An isoleucine midway along the N-terminal strand of the target, an Lsr2 family protein, lay at the heart of the binding site. A 66-residue minibinder paired its own third strand with this segment and rested its first helix against the isoleucine's side chain. All structures and effects described here were computed, and none was confirmed by experiment.

Target sequence: MAQKTQVILVDDIDNGPATQTVTFGIDGVTYEIDLNDEHAAALRESLAEWISKARRTGGRRGAGRRRASSAAGGETQKIREWARENGIEVSARGRISAEVREAYEQANA

Starting binder: SNEDDAIFERLKPIAIPIATAIIRANPGARDATFTDRLIDEGNIVDIIITIDKNGKPLITITPDPQ

Predicted complex (target, then binder):
């Protein structure tokens, strides 16, 4: 028999088909729930006010430090794109000259 | 492969309500398997519902090659 099969998650609320698994936690316990899109949106909306008033711990600061390294790479690409749009020749890779970087920063401050 | 995908996409909307009805009819089932078969214009789709020891169902749909 051909082995082409389709596996369909079941929505934990109504036993219909689910399209996603949502992970959430409280007090150090993590839960997974399989939901259709409507139920997933409802769950996320029910948590929205609590999340907006809560303090996020660790993730933003850690992500910010890691993103600073990635942002430096992304900033370099932005500088190259800006330079090309402004008729300034730059290499496709490697470091950006101080003159080009300074011009970018003045134009985009 | 395209023919299999077309058969699945046509029959899946019919098979899913059948599977959901079986799940709803057996709310206390655990460690169980239910099967059904949909035949449509010579195409065969096996519907398999497995329910684990915790009562969590999973739907598997298997079109037969024709």
């Amino acid at each position: 028999m051909a082995q082409k099969t389709q596996v369909i998650l079941v929505d934990d609320i109504d036993n219909g088909p689910a399209t996603q698994t949502v992970t959430f936690g409280i007090d150090g316990v993590t839960y997974e729930i399989d939901l259709n899109d409507e139920h997933a949106a409802a769950l996320r909306e029910s948590l929205a006010e609590w999340i907006s008033k809560a303090r996020r711990t660790g993730g933003r600061r850690g992500a910010g430090r890691r993103r600073a390294s990635s942002a430096a790479g992304g900033e370099t690409q932005k500088i190259r794109e800006w330079a090309r749009e402004n008729g300034i020749e730059v290499s496709a890779r490697g470091r950006i000259s101080a003159e080009v970087r300074e011009a970018y920063e003045q134009a985009n401050a | 492969s395209n023919e299999d995908d077309a058969i699945f996409e046509r029959l899946k909307p019919i098979a899913i309500p059948i599977a959901t009805a079986i799940i709803r009819a057996n709310p206390g089932a655990r460690d169980a398997t239910f099967t059904d078969r949909l035949i449509d214009e010579g195409n065969i789709v096996d519907i398999i519902i497995t329910i684990d020891k915790n009562g969590k169902p999973l739907i598997t749909i298997t079109p037969d090659p024709q």

Each variant was made from the running best and ranked against it. Target residues are labelled as such, and all others belong to the binder.

## Design 1: I61Y

Our calculations indicated that I61Y strongly disfavored complex formation. In the third strand, I61 had formed a backbone hydrogen bond with target Q6 and leaned against target I8. With tyrosine, the binder could not be placed reliably, perhaps because the ring was too bulky for the space beside the paired strands. The starting binder remained the running best.

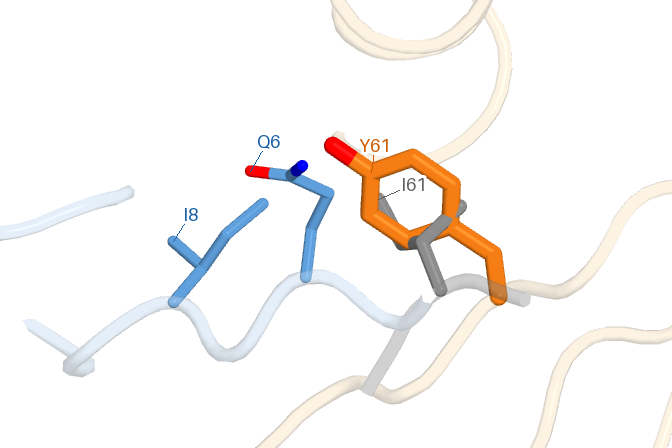
I61Y laid onto the earlier pose near target Q6 and I8, with the old side chain gray, the new one orange and target residues blue. These views use one predicted model apiece and draw its polar contacts as dashes; some don't hold up in repeat predictions, and the text doesn't count them.

## Design 2: L58E

When L58E was put into the binder, predicted affinity fell. L58, also in the third strand, had covered target V7 and L9, whereas the glutamate variant had no well-defined binding mode. A charge probably suited this hydrophobic patch poorly, and leucine was retained.

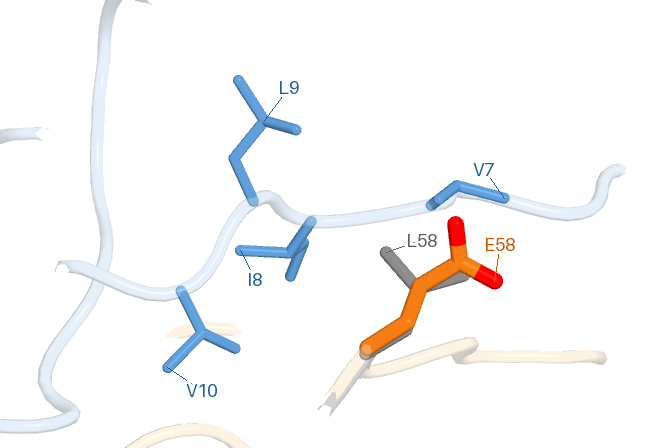
L58E beside target V7, I8, L9 and V10.

## Design 3: P63V

According to the prediction, P63V made the binder far better at holding the target. At the end of the third strand, proline had only rested against target K4, but valine formed a backbone hydrogen bond with it. Proline lacks an amide hydrogen, so replacing it probably let the strand pairing extend. The salt bridge to target K4 also passed from D5 to D4, and F8 gained contact with target T5. This design became the running best.

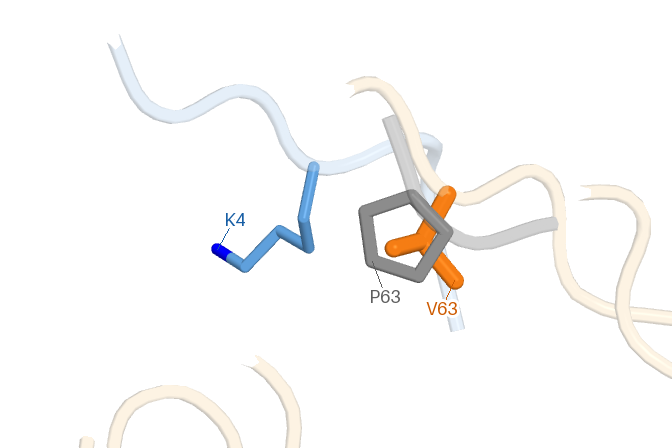
P63V next to target K4.

## Design 4: K56N

K56N appeared detrimental to predicted binding. At the start of the third strand, K56 had formed salt bridges with target D12 and D34 and a hydrogen bond to the backbone of target V10. The shorter, neutral asparagine only grazed target D12, suggesting that charge and reach mattered. I59 and I61 also lost side-chain contact with target I8, and the mutation was dropped.

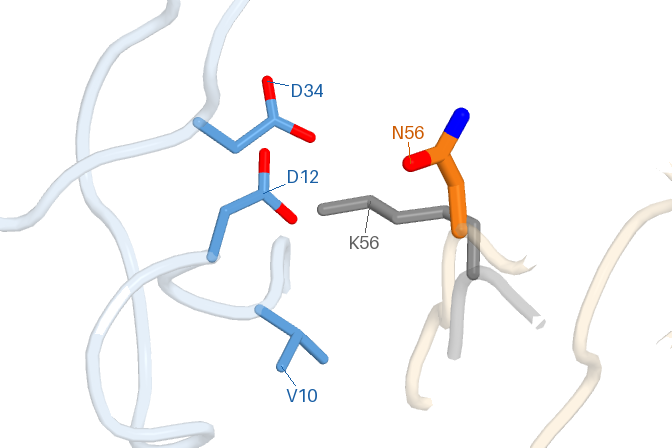
K56N with target V10, D12 and D34.

## Design 5: F8K

Our calculations indicated that F8K strongly disfavored complex formation. From the first helix, F8 had lain across target K4, T5 and Q6. Lysine reached only target Q6, and K12 lost contact with target I8. The broad ring probably supplied a surface that a flexible, charged chain could not, and phenylalanine stayed.

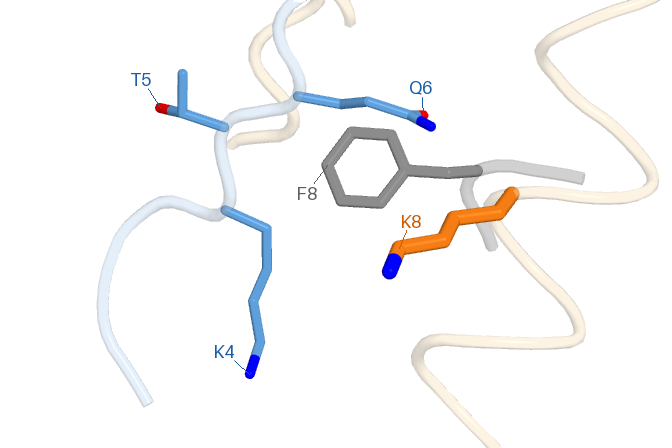
F8K beside target K4, T5 and Q6.

## Design 6: K56R

With K56R in the binder, predicted affinity rose. Arginine kept the salt bridge to target D34 but gave up lysine's bonds to target V10 and D12. In the helix, T20 and R24 gained contact with target N15, T20 through a hydrogen bond as well. Arginine's broad charged group may have suited this acidic corner, although the mixed changes left the cause uncertain. The running best now carried P63V + K56R.

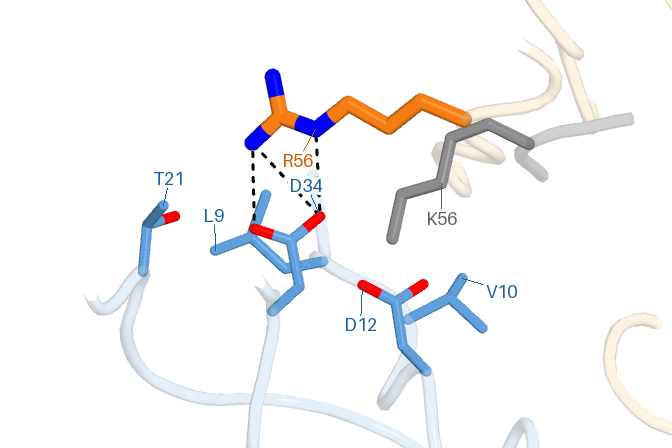
K56R among target L9, V10, D12, T21 and D34.

## Design 7: F8W

According to the prediction, F8W made the binder no better or worse at holding the target. Tryptophan covered target K4, T5 and Q6 as phenylalanine had, and K12 gained contact with target Q6. Either aromatic ring seemed sufficient, and F8 was retained.

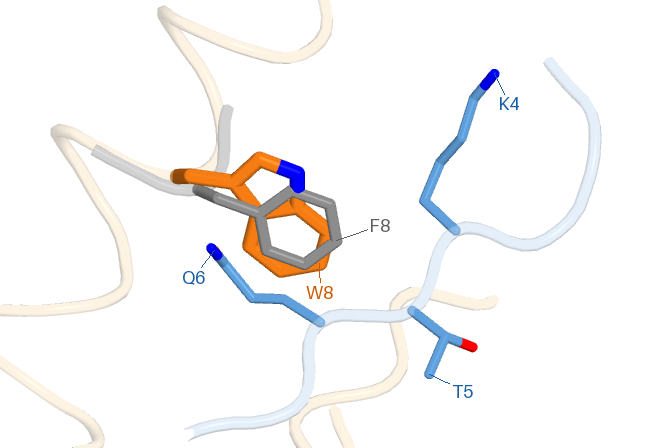
F8W beside target K4, T5 and Q6.

## Design 8: I59Q

I59Q appeared highly detrimental to modelled binding. I59 had paired with the backbone of target I8 while its side chain met target V10. The glutamine variant could not be positioned with confidence and was discarded. Since glutamine offers the same backbone groups, losing the hydrophobic, strand-favoring side chain was the likely cause.

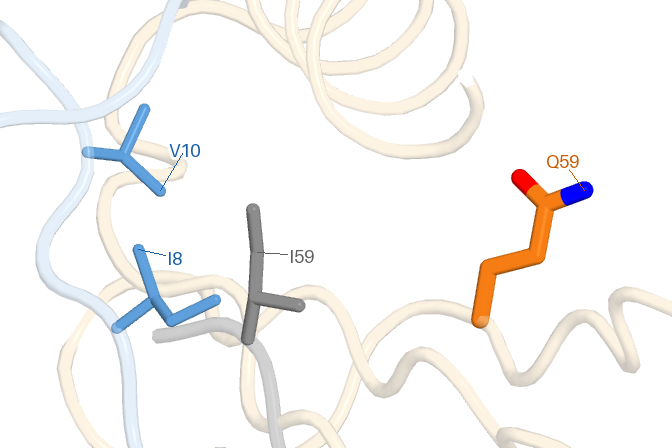
I59Q laid onto the earlier pose, with target I8 and V10.

## Design 9: R56W

Our calculations indicated that R56W strongly disfavored complex formation. The salt bridge to target D34 disappeared, and tryptophan instead touched target R93, outside the site. Like the asparagine result, this pointed to a need for positive charge at position 56, so arginine stayed.

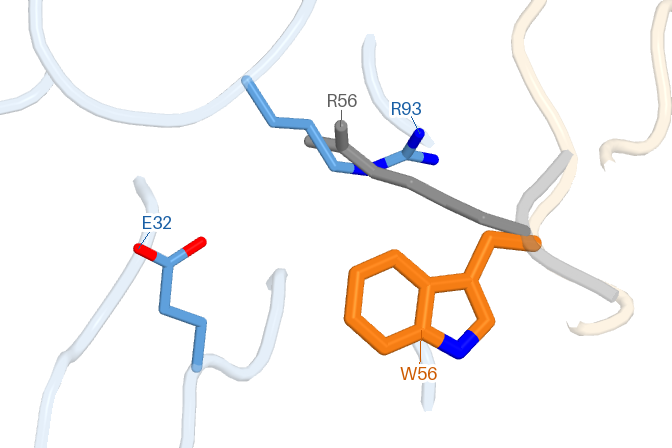
R56W with target E32 and R93, the old binder laid onto the new pose.

## Design 10: P57K

When P57K was introduced, predicted affinity rose. Lysine preserved proline's contact with target V10 and added a backbone hydrogen bond to it, although R24 lost contact with target N15. As at position 63, the gain probably came from supplying an amide hydrogen for strand pairing. The running best became P63V + K56R + P57K.

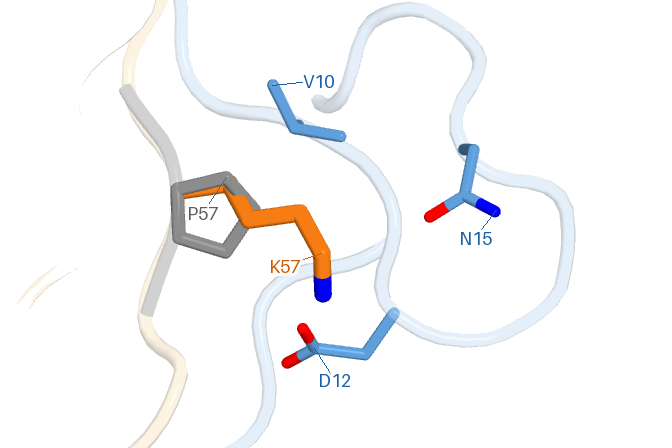
P57K near target V10, D12 and N15.

## Design 11: T60V

According to the prediction, T60V left the binder's hold on the target about the same. In the third strand, T60 had only brushed target T5, Q6 and V7. Valine settled against target V7, and T62 met target T5, but the mutation was not carried forward.

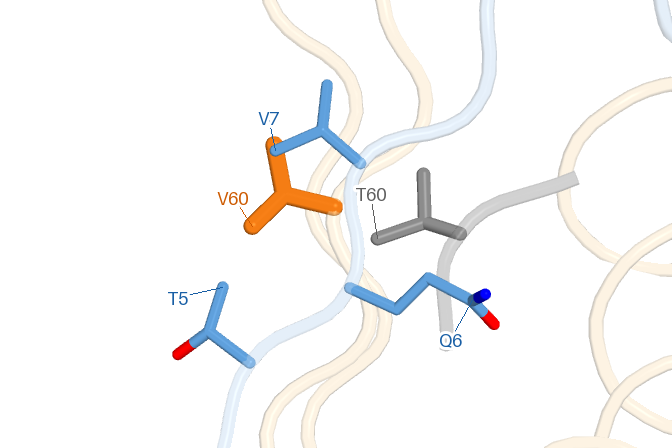
T60V opposite target T5, Q6 and V7.

## Design 12: I61L

I61L appeared inconsequential for predicted binding. Leucine kept the backbone hydrogen bond with target Q6 and touched target I8, which I61 no longer did in the running best. The position seemed to accept a similarly sized aliphatic group more readily than tyrosine. Isoleucine remained.

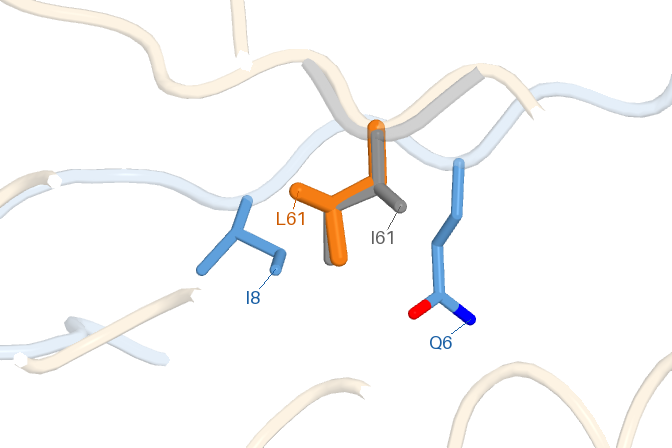
I61L with target Q6 and I8.

## Design 13: R24Y

Our calculations indicated that R24Y was neutral toward complex formation. From the helix, tyrosine preserved arginine's hydrogen bond to the backbone of target D14 and also lay against target D14 and N15. Positive charge therefore seemed dispensable here, though R24 was kept.

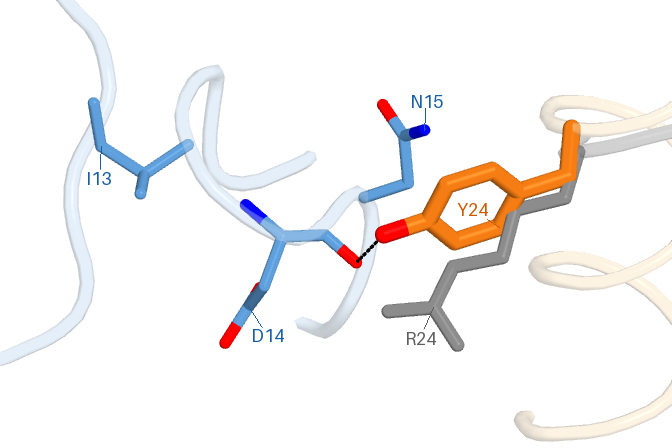
R24Y beside target I13, D14 and N15.

## Design 14: T60M

When T60M was put into the binder, predicted affinity held. Methionine made fuller contact with target T5 and V7 than threonine had. As with valine, extra nonpolar contact brought no evident benefit, and the running best was unchanged.

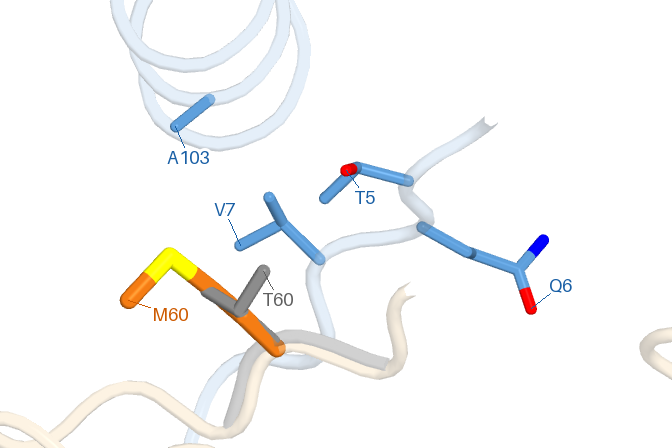
T60M with target T5, Q6, V7 and A103, the old binder laid onto the new pose.

## Design 15: T20V

According to the prediction, T20V made the binder no better or worse at holding the target. Valine, similar in shape to threonine, kept this helix position against target N15 but lost the hydrogen bond to its backbone. That bond apparently contributed little. Threonine stayed.

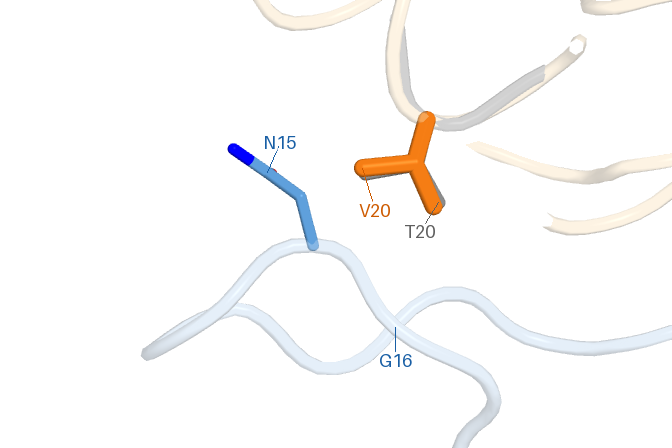
T20V with target N15 and G16, the old binder laid onto the new pose.

## Design 16: L38F

L38F appeared inconsequential for computed binding. At this position in the first strand, neither leucine nor phenylalanine made lasting contact with the target, which probably explained the result. The mutation was not kept.

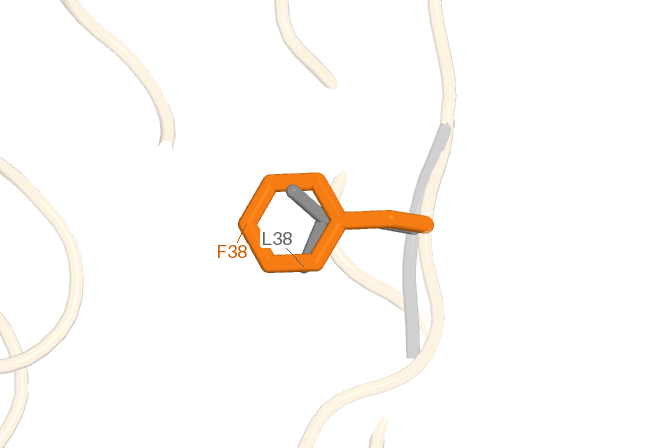
L38F, with no target residue close enough to be drawn.

## Design 17: P65Y

Our calculations indicated that P65Y was neutral toward complex formation. In the loop after the third strand, P65 had touched target M1. Tyrosine formed a backbone hydrogen bond with target A2 and contacted target A2 and K4. Pairing so near the chain ends may have been too loose to matter, and proline remained.

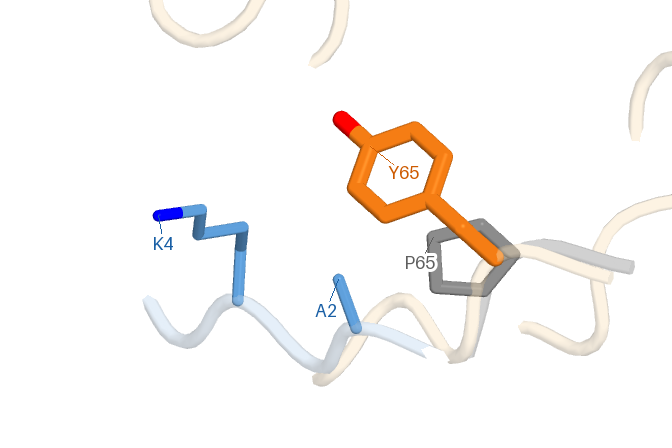
P65Y with target A2 and K4, the old binder laid onto the new pose.

## Design 18: K12R

With K12R in the helix, predicted affinity held steady. Arginine maintained lysine's contact with target I8 and added a hydrogen bond to target Q6, possibly offset by the cost of displacing water. Lysine was retained.

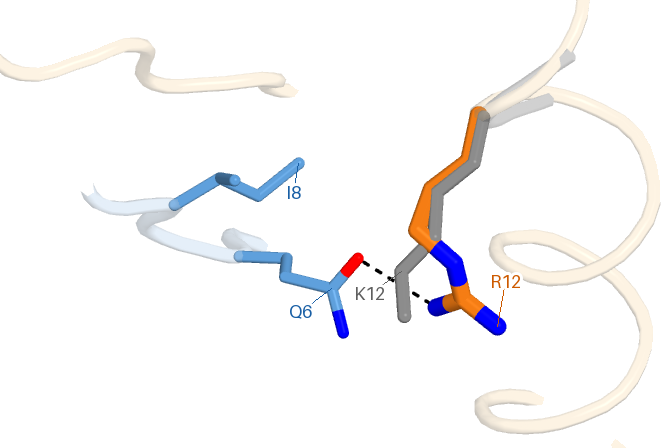
K12R near target Q6 and I8.

## Design 19: T20Y

According to the prediction, T20Y made the binder worse at holding the target. Tyrosine spread over target N15, G16 and P17 and lost threonine's hydrogen bond. Because valine had lost that bond harmlessly, bulk that shifted the helix was the likelier cause. Consistent with this, K12 left target I8, and the salt bridge to target K4 moved from D4 to D5. The mutation was dropped.

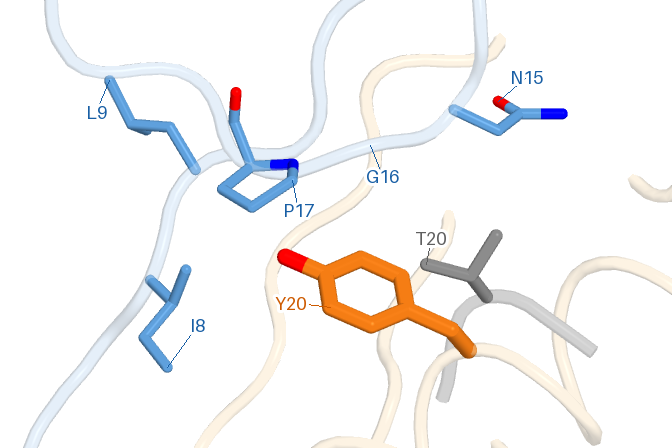
T20Y with target I8, L9, N15, G16 and P17.

## What the target wants from a binder

The best design overall carried K56R + P57K + P63V and was predicted to bind far better than the start.

Final binder: SNEDDAIFERLKPIAIPIATAIIRANPGARDATFTDRLIDEGNIVDIIITIDKNGRKLITITVDPQ

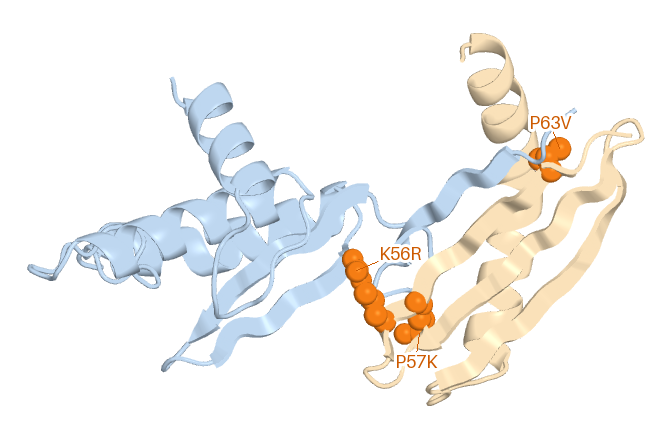
The final complex, with the target pale blue, the binder pale orange and side chains that differ from the start as orange spheres.

The predictions favored a binder strand paired along the target backbone from K4 to V10, with no proline at binder positions 57 or 63. They favored hydrophobic side chains along that strand: leucine at 58, isoleucine at 59, and isoleucine or leucine at 61. Position 56 did best with a long, positive side chain, especially arginine, facing target D34. On the helix, an aromatic ring at 8 suited target K4 to Q6, and a compact residue at 20 suited target N15.

Added contacts at positions 12, 24, 60 and 65 made little computed difference. The changes to avoid, by these predictions, were charged or polar replacements at 8, 58 and 59, loss of positive charge at 56, and a ring as bulky as tyrosine at 20 or 61.